# Side-chain changes in a minibinder against bacterial hypoxanthine phosphoribosyltransferase

Target sequence: MAAHPAPDRAPSGLVPLPPEQAVREVLLTEAQIQQRVRELGQEISRDYAGLAPILVTVLKGGLYFLADLSRVLTIPVALDFMAITSYAARPSSGVVRLIKDLDEEITGRHVILVEDIIDTGLTAAYLLRTLSARDPASLHICTLLERTAHRIVDTLPIRYRGFAIPDVFVVGYGLDFRQWYRTLPYIGVLNEALLQP

Starting binder sequence: GEEMVEILLQFFEILVFFELSYEQAKRNTRRLIDALRKEGYGLTEEDFREILEVFRDYVSDPNITLEEAKFRVKKIGERH

Here is the predicted structure of the unmutated complex.
Amino acid sequence: MAAHPAPDRAPSGLVPLPPEQAVREVLLTEAQIQQRVRELGQEISRDYAGLAPILVTVLKGGLYFLADLSRVLTIPVALDFMAITSYAARPSSGVVRLIKDLDEEITGRHVILVEDIIDTGLTAAYLLRTLSARDPASLHICTLLERTAHRIVDTLPIRYRGFAIPDVFVVGYGLDFRQWYRTLPYIGVLNEALLQP
Amino acid sequence: GEEMVEILLQFFEILVFFELSYEQAKRNTRRLIDALRKEGYGLTEEDFREILEVFRDYVSDPNITLEEAKFRVKKIGERH
């Protein structure tokens, strides 16, 4: 009988600043990102020919890079996802808990861990240790971004690297500030005024 | 507290997993301690030395189990 009621206005405080105000500058354009994704895809397609790898990323940040990378591969691949949570601690704390584990068995599989950004290396190290315990045939890291200024774990075996970035706070292409800006097709530097307590 | 315990335990497991040399473990531990100090945690030079001592003892003495080493790391974290 009754149709859906018309939506009310969004509650106050749920509307973030538009990108024009939140992003100080574009660090990596959509074109730069997509060209690099194609290059990484060519490398992976060559290196994993005949191996039917499974690509694994951590939601939500890895969603966009995994999707675009997978669509430029010219070999059969499987996809799977993990979700982790961090405490409200600062990014350097590195404490994570697994919320959603893989749906697929990876024993004997060729696994590529696809990351949006490696910063301290603590999260990537956790994932490597966790997945290695399941005896995959191989396990390698592909990261779109690497920010080494805060690196704690410097022994990570990163096989595919997209871009090295400077010590700036970035958003876009999966990377967020308080869950906003993930959908930007570029990677931008967040206006420092928004980082104030 | 629980947060510091979890941070140090996860980090210690990383040191063991990568089978780091003492110098590599020292370097990575220094970086962790410095980063946590910047975040406002009250970690000290004594904490730094104790974590490394646990690691060194574990890798050099076959009678020390991983669970015993992790217990020692847990005690360090509980002070914070």

The site on the target, a bacterial hypoxanthine phosphoribosyltransferase, had three parts. A helix presented A125, L128, R129 and S132. One loop ran from Y87 to V96 and carried the positively charged R90. Another, around R151 to L156, placed the acidic D154 beside the hydrophobic I152 and V153. The 80-residue binder met this surface mainly with its first two helices.

All structures and effects on binding described here came from computation, not from experiment. Each mutant was made from, and compared with, the best design up to that point, called the template.

## Q to N at position 10

Taken alone, Q to N at position 10 gave a mutant predicted to bind more tightly than the starting design. In binder helix 1, Q10 had hydrogen-bonded to the backbone of target V96. N10 bonded instead to the backbone of G94 and to R129. Asparagine carries the same amide on a side chain one carbon shorter, which may have suited the space between the target's loop and helix. This mutant became the template.

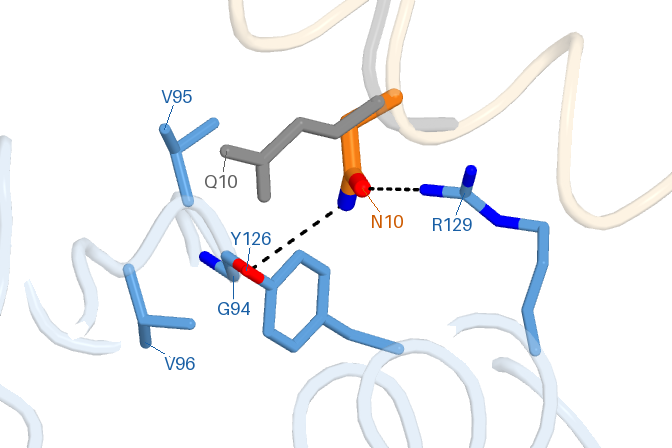
Q to N at position 10, with the old side chain in gray, the new one in orange, and target G94, V95, V96, Y126 and R129 in blue. Only one of the repeated predictions is pictured each time, with dashes for its possible hydrogen bonds; the discussion ignores those that don't recur across predictions.

## Y to D at position 41

Y to D at position 41 was predicted to be detrimental to binding. Y41, in a binder loop, had rested against target R90. Aspartate kept that contact and added a salt bridge, and binder E3 also paired with R90. The new charge pairs apparently could not replace an aromatic ring, which offers arginine a broad face to lie against. Y41 stayed.

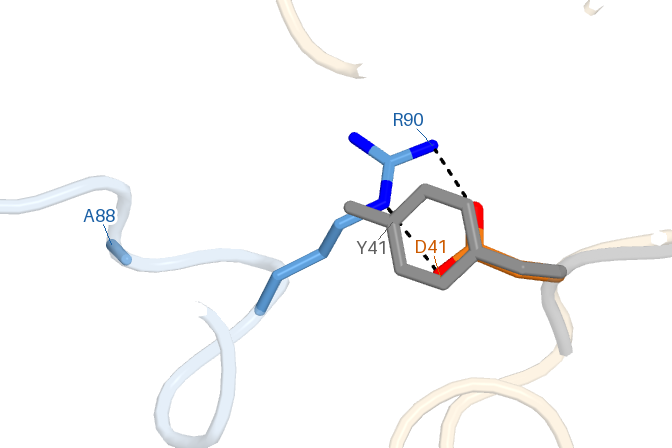
Y to D at position 41, beside target A88 and R90.

## R to K at position 31

Compared with the template, the binder carrying R to K at position 31 showed little change in computed affinity. Like arginine, lysine at this helix 2 position touched target I152 and formed a salt bridge with D154. It no longer packed against D154, while binder F18 gained contact with target V153. Either positive side chain seemed to serve, and the template kept R31.

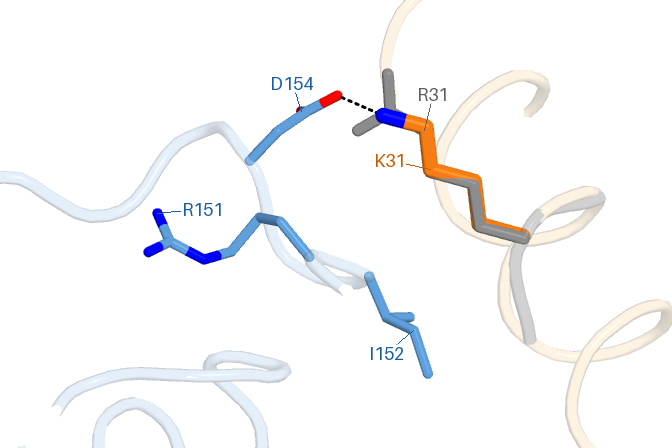
R to K at position 31, with target R151, I152 and D154.

## K to R at position 70

The modelled interaction was essentially unaffected by K to R at position 70. Neither side chain made lasting contact with the target from this position in binder helix 4, which probably explains the indifference. The change was not kept.

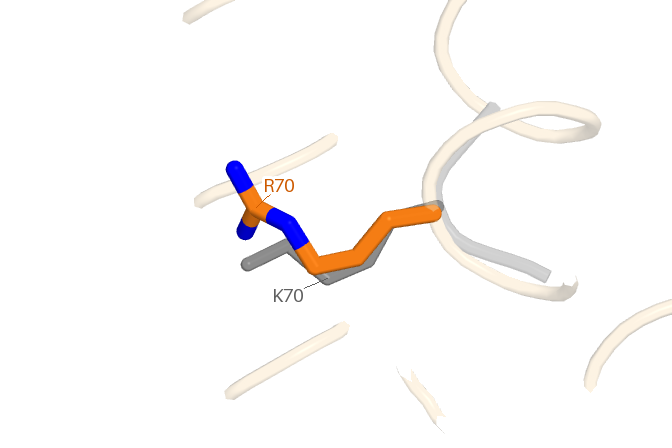
K to R at position 70, with no target residue near enough to draw.

## L to F at position 20

Recognition of the target was expected to deteriorate with L to F at position 20. Leucine in this binder loop had leaned on target T155, and phenylalanine reached both T155 and V153. The contacts did not explain the loss, but they showed that touching more of the target need not help. L20 was retained.

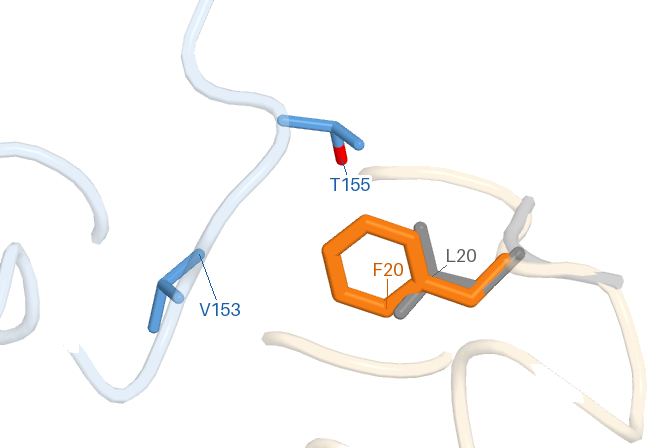
L to F at position 20, near target V153 and T155.

## R to L at position 31

With R to L at position 31, predicted affinity fell sharply. Leucine still met target I152, but the packing and salt bridge with D154 disappeared. Since lysine had preserved the bridge and been tolerated, the missing positive charge was the likely cause. The template kept its arginine.

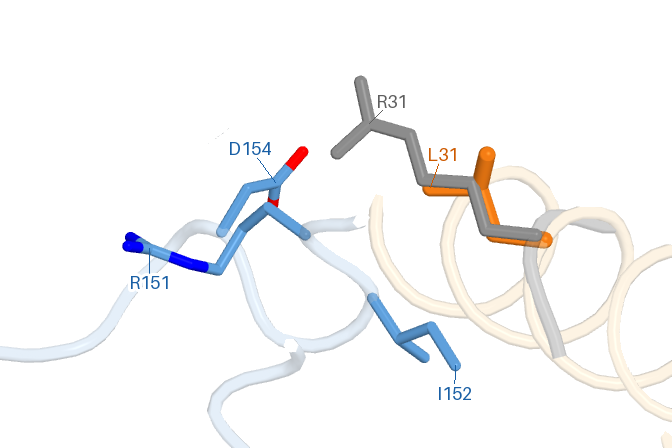
R to L at position 31, with target R151, I152 and D154.

## E to P at position 13

On its own, E to P at position 13 gave a mutant expected to bind far less tightly than the template. E13, in binder helix 1, had lain against target R129 and formed a salt bridge with it. The mutant could not be placed reliably on the target, so its contacts were unknown. Proline removes the charge and lacks the backbone NH needed for helical hydrogen bonding, so it may also have distorted the helix. The change was dropped.

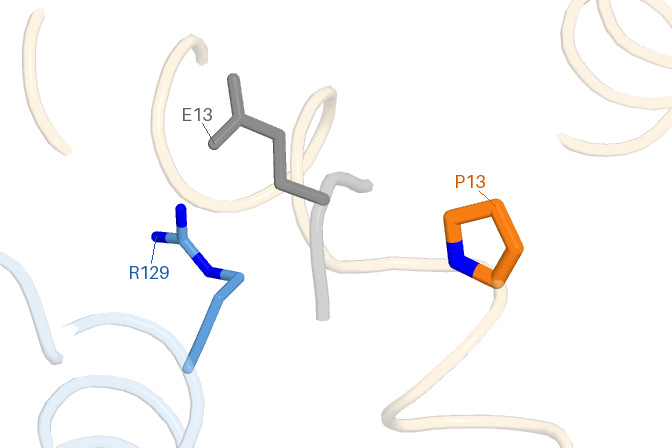
E to P at position 13 beside target R129, with the mutant overlaid on the earlier design's pose.

## Y to M at position 41

Relative to the template, Y to M at position 41 was computed to harm binding. Methionine still touched target R90, and binder E3 again formed a salt bridge with that arginine, while binder I7 lost contact with target V95. A flexible hydrophobic chain thus seemed an inadequate substitute for the ring, and Y41 remained.

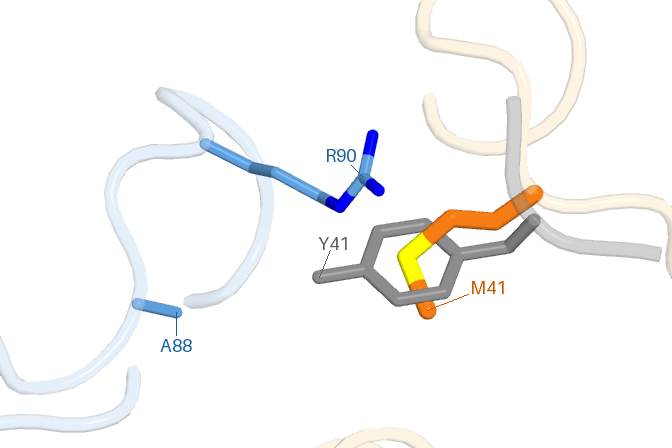
Y to M at position 41, beside target A88 and R90.

## I to P at position 14

The binder carrying I to P at position 14 showed a large loss of predicted affinity. From helix 1, I14 had packed against target A125 and V153, spanning the helix and a loop of the site. No dependable bound arrangement emerged for the mutant. Lost hydrophobic packing and a disrupted helix were both plausible causes, and proline could not distinguish them. I14 was kept.

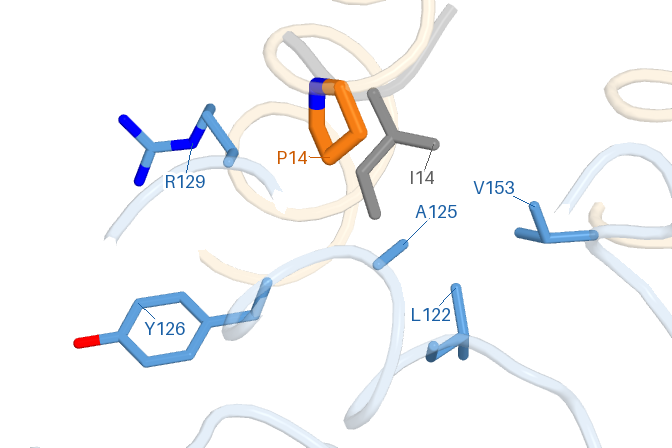
I to P at position 14, among target L122, A125, Y126, R129 and V153.

## F to L at position 17

The modelled interaction suffered greatly from F to L at position 17. The ring of F17, in binder helix 1, had covered L128, R129 and S132 on the target helix. With leucine, the binder's placement became uncertain. Leucine is hydrophobic and favors helices, so the result suggested a need for the size or flat shape of phenylalanine. The template was unchanged.

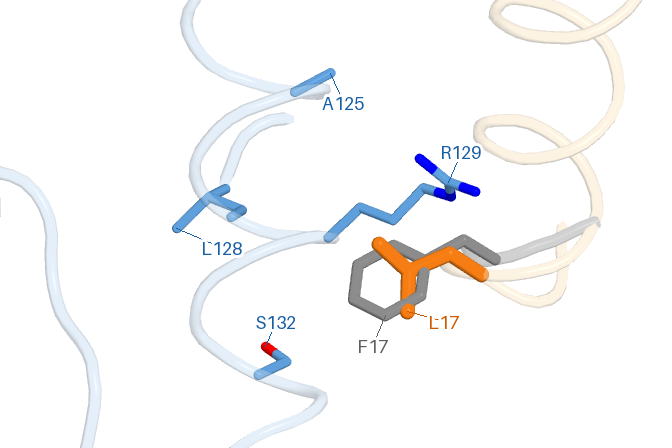
F to L at position 17, facing target A125, L128, R129 and S132.

## N to W at position 28

Recognition of the target was predicted to improve with N to W at position 28. In binder helix 2, asparagine had only grazed target I152, V153, D154 and T155. Tryptophan packed along that whole stretch and hydrogen-bonded to D154, probably filling space that the small amide had left open.

Other binder contacts shifted too. R31 gained a hydrogen bond to the backbone of target I152, and F18 exchanged target L128 for V153. Binder I14 lost contact with V153, and N10 lost its bond to target R129. This mutant, carrying N10 and W28, became the template.

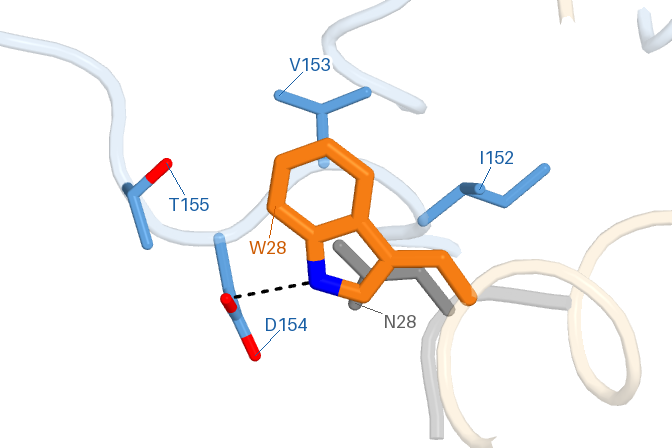
N to W at position 28, alongside target I152, V153, D154 and T155.

## K to E at position 74

With K to E at position 74, computed affinity held about steady. Neither residue engaged the target persistently from binder helix 4, so even a charge reversal seemed to matter little there. The change was not carried forward.

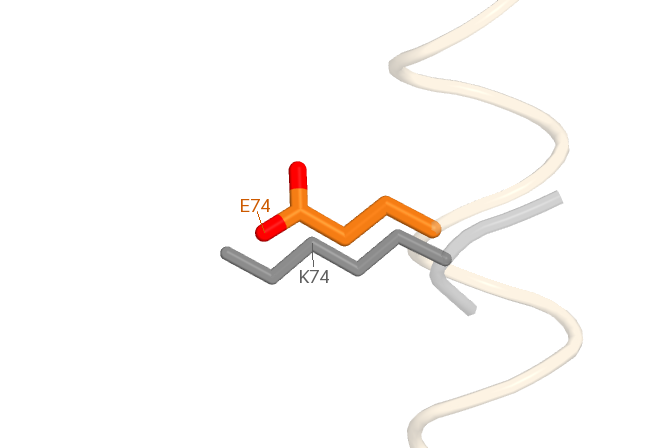
K to E at position 74, with no target residue near enough to draw.

## R to I at position 31

Taken alone, R to I at position 31 was predicted to make binding much weaker. Isoleucine preserved packing against target I152 but lost the hydrogen bond to its backbone and the salt bridge with D154. Binder W28 picked up a bond to that backbone, and binder R27 paired with D154, yet these did not compensate. Together with the lysine and leucine results, this pointed to a need for positive charge at position 31 itself. R31 stayed.

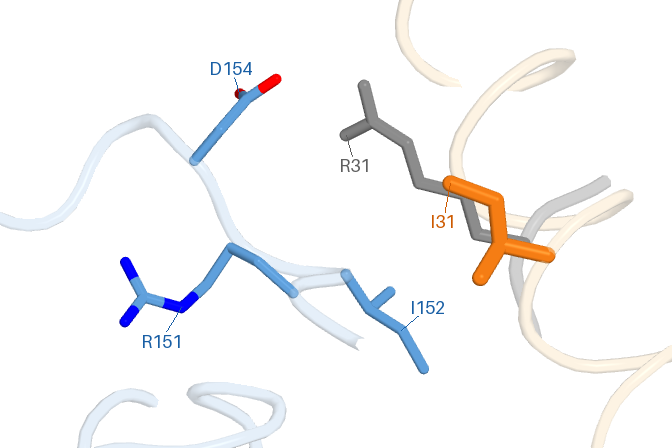
R to I at position 31, with target R151, I152 and D154.

## E to K at position 39

E to K at position 39 was expected to be highly detrimental to binding. E39, in binder helix 2, had nestled against target R90, P91 and S92. It made a backbone hydrogen bond with R90 and bonded to both the backbone and side chain of S92. Lysine retained only the bond to the S92 backbone, and binder L32 lost contact with target I152. Lysine cannot accept hydrogen bonds as a carboxylate does, and its charge may have been repelled by R90. The change was discarded.

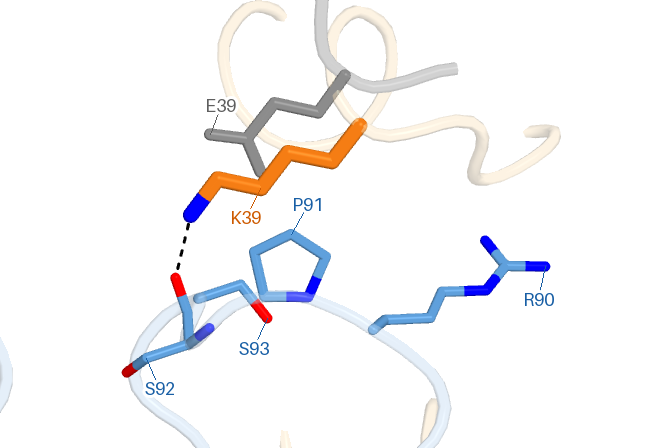
E to K at position 39, beside target R90, P91, S92 and S93.

## L to M at position 32

Compared with the template, the binder carrying L to M at position 32 showed no clear change in predicted affinity. Leucine in helix 2 had touched target I152, and methionine reached L122 as well. Either hydrophobic side chain appeared adequate, with no evident reward for the longer reach. L32 was retained.

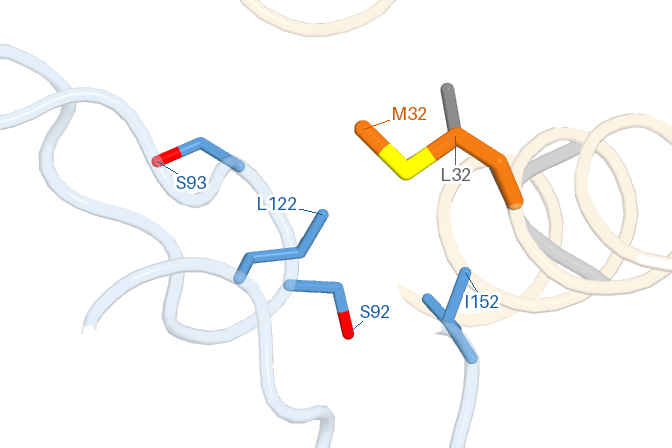
L to M at position 32, among target S92, S93, L122 and I152.

## W to Y at position 28

The computed interaction was largely unaffected by W to Y at position 28. Tyrosine packed against target V153 and D154, covering less of the loop than tryptophan, but hydrogen-bonded to the backbones and side chains of D154 and T155. Binder R27 gained a salt bridge with D154, while binder L32 lost contact with target I152. Added polar contacts plausibly offset the reduced packing. The template kept W28.

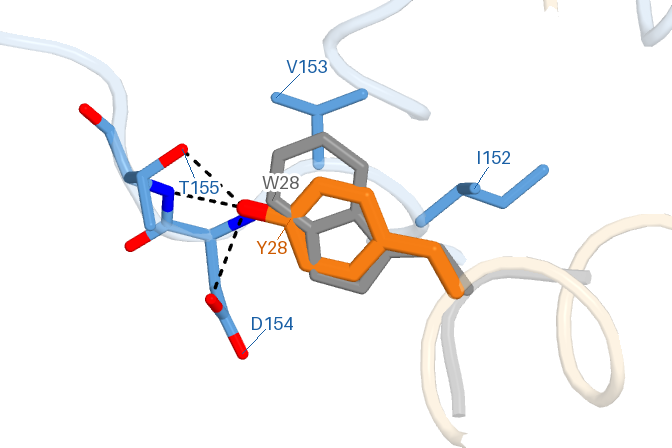
W to Y at position 28, alongside target I152, V153, D154 and T155.

## Y to Q at position 41

Recognition of the target was predicted to worsen with Y to Q at position 41. Glutamine maintained contact with target R90, and the salt bridge from binder E3 to R90 appeared once more. Acidic, hydrophobic and neutral polar replacements had now all fallen short, supporting the inference that tyrosine's ring mattered. Y41 was kept.

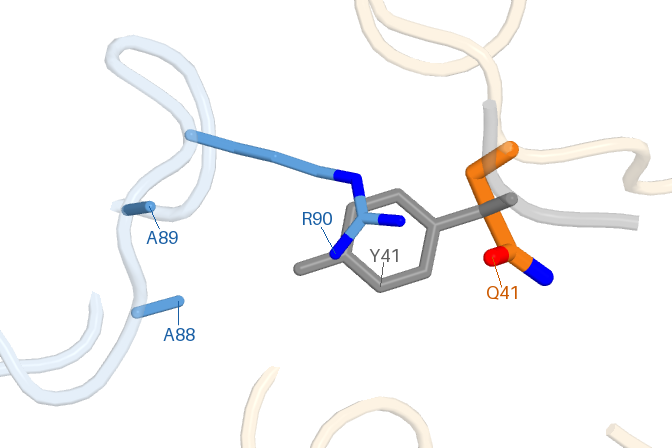
Y to Q at position 41, near target A88, A89 and R90.

## E to W at position 13

With E to W at position 13, modelled affinity fell. Tryptophan still lay against target R129 but could not form glutamate's salt bridge, suggesting that this arginine was better served by an opposite charge than by a ring. The loss was smaller than with proline, consistent with an additional cost of proline to the helix. E13 remained.

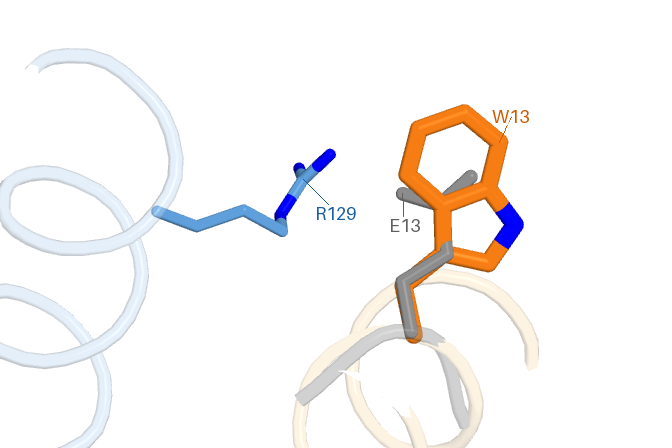
E to W at position 13, beside target R129.

## The resulting design

The best design carried Q to N at position 10 and N to W at position 28. It was predicted to bind far better than the starting binder, and its interface was modelled with confidence.

Final binder sequence: GEEMVEILLNFFEILVFFELSYEQAKRWTRRLIDALRKEGYGLTEEDFREILEVFRDYVSDPNITLEEAKFRVKKIGERH

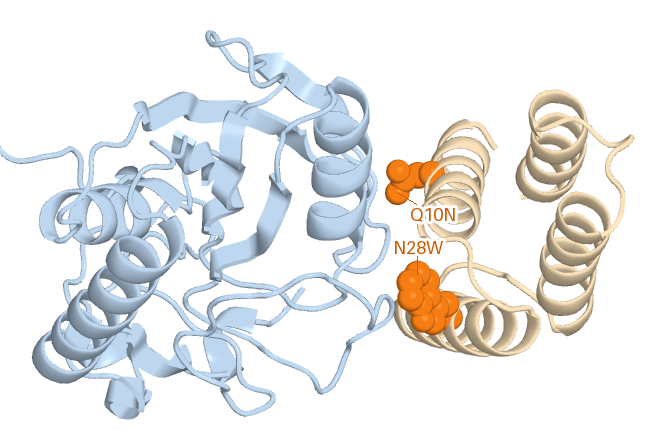
The whole final complex, with the target in pale blue, the binder in pale orange, and the changed side chains N10 and W28 as orange spheres.

## What this target wants from a binder

Against the target helix, the predictions favored an acidic residue at binder position 13 to pair with R129, followed by the hydrophobic I14 and the aromatic F17. At binder position 10, they preferred asparagine's short amide, which reached the backbone of target G94.

Along target I152 to T155, they favored a large aromatic residue able to hydrogen-bond at binder position 28, either W or Y, and a positive residue at position 31, R or K, to pair with D154. Position 32 accepted L or M. At the target loop around R90 and S92, they favored glutamate at binder position 39 and tyrosine at position 41.

The largest predicted losses came from proline at positions 13 or 14, leucine at 17, aliphatic residues at 31 and charge reversal at 39. Tryptophan at 13, phenylalanine at 20 and the nonaromatic residues tried at 41 were also disfavored, while the changes at 70 and 74, away from the interface, made little difference.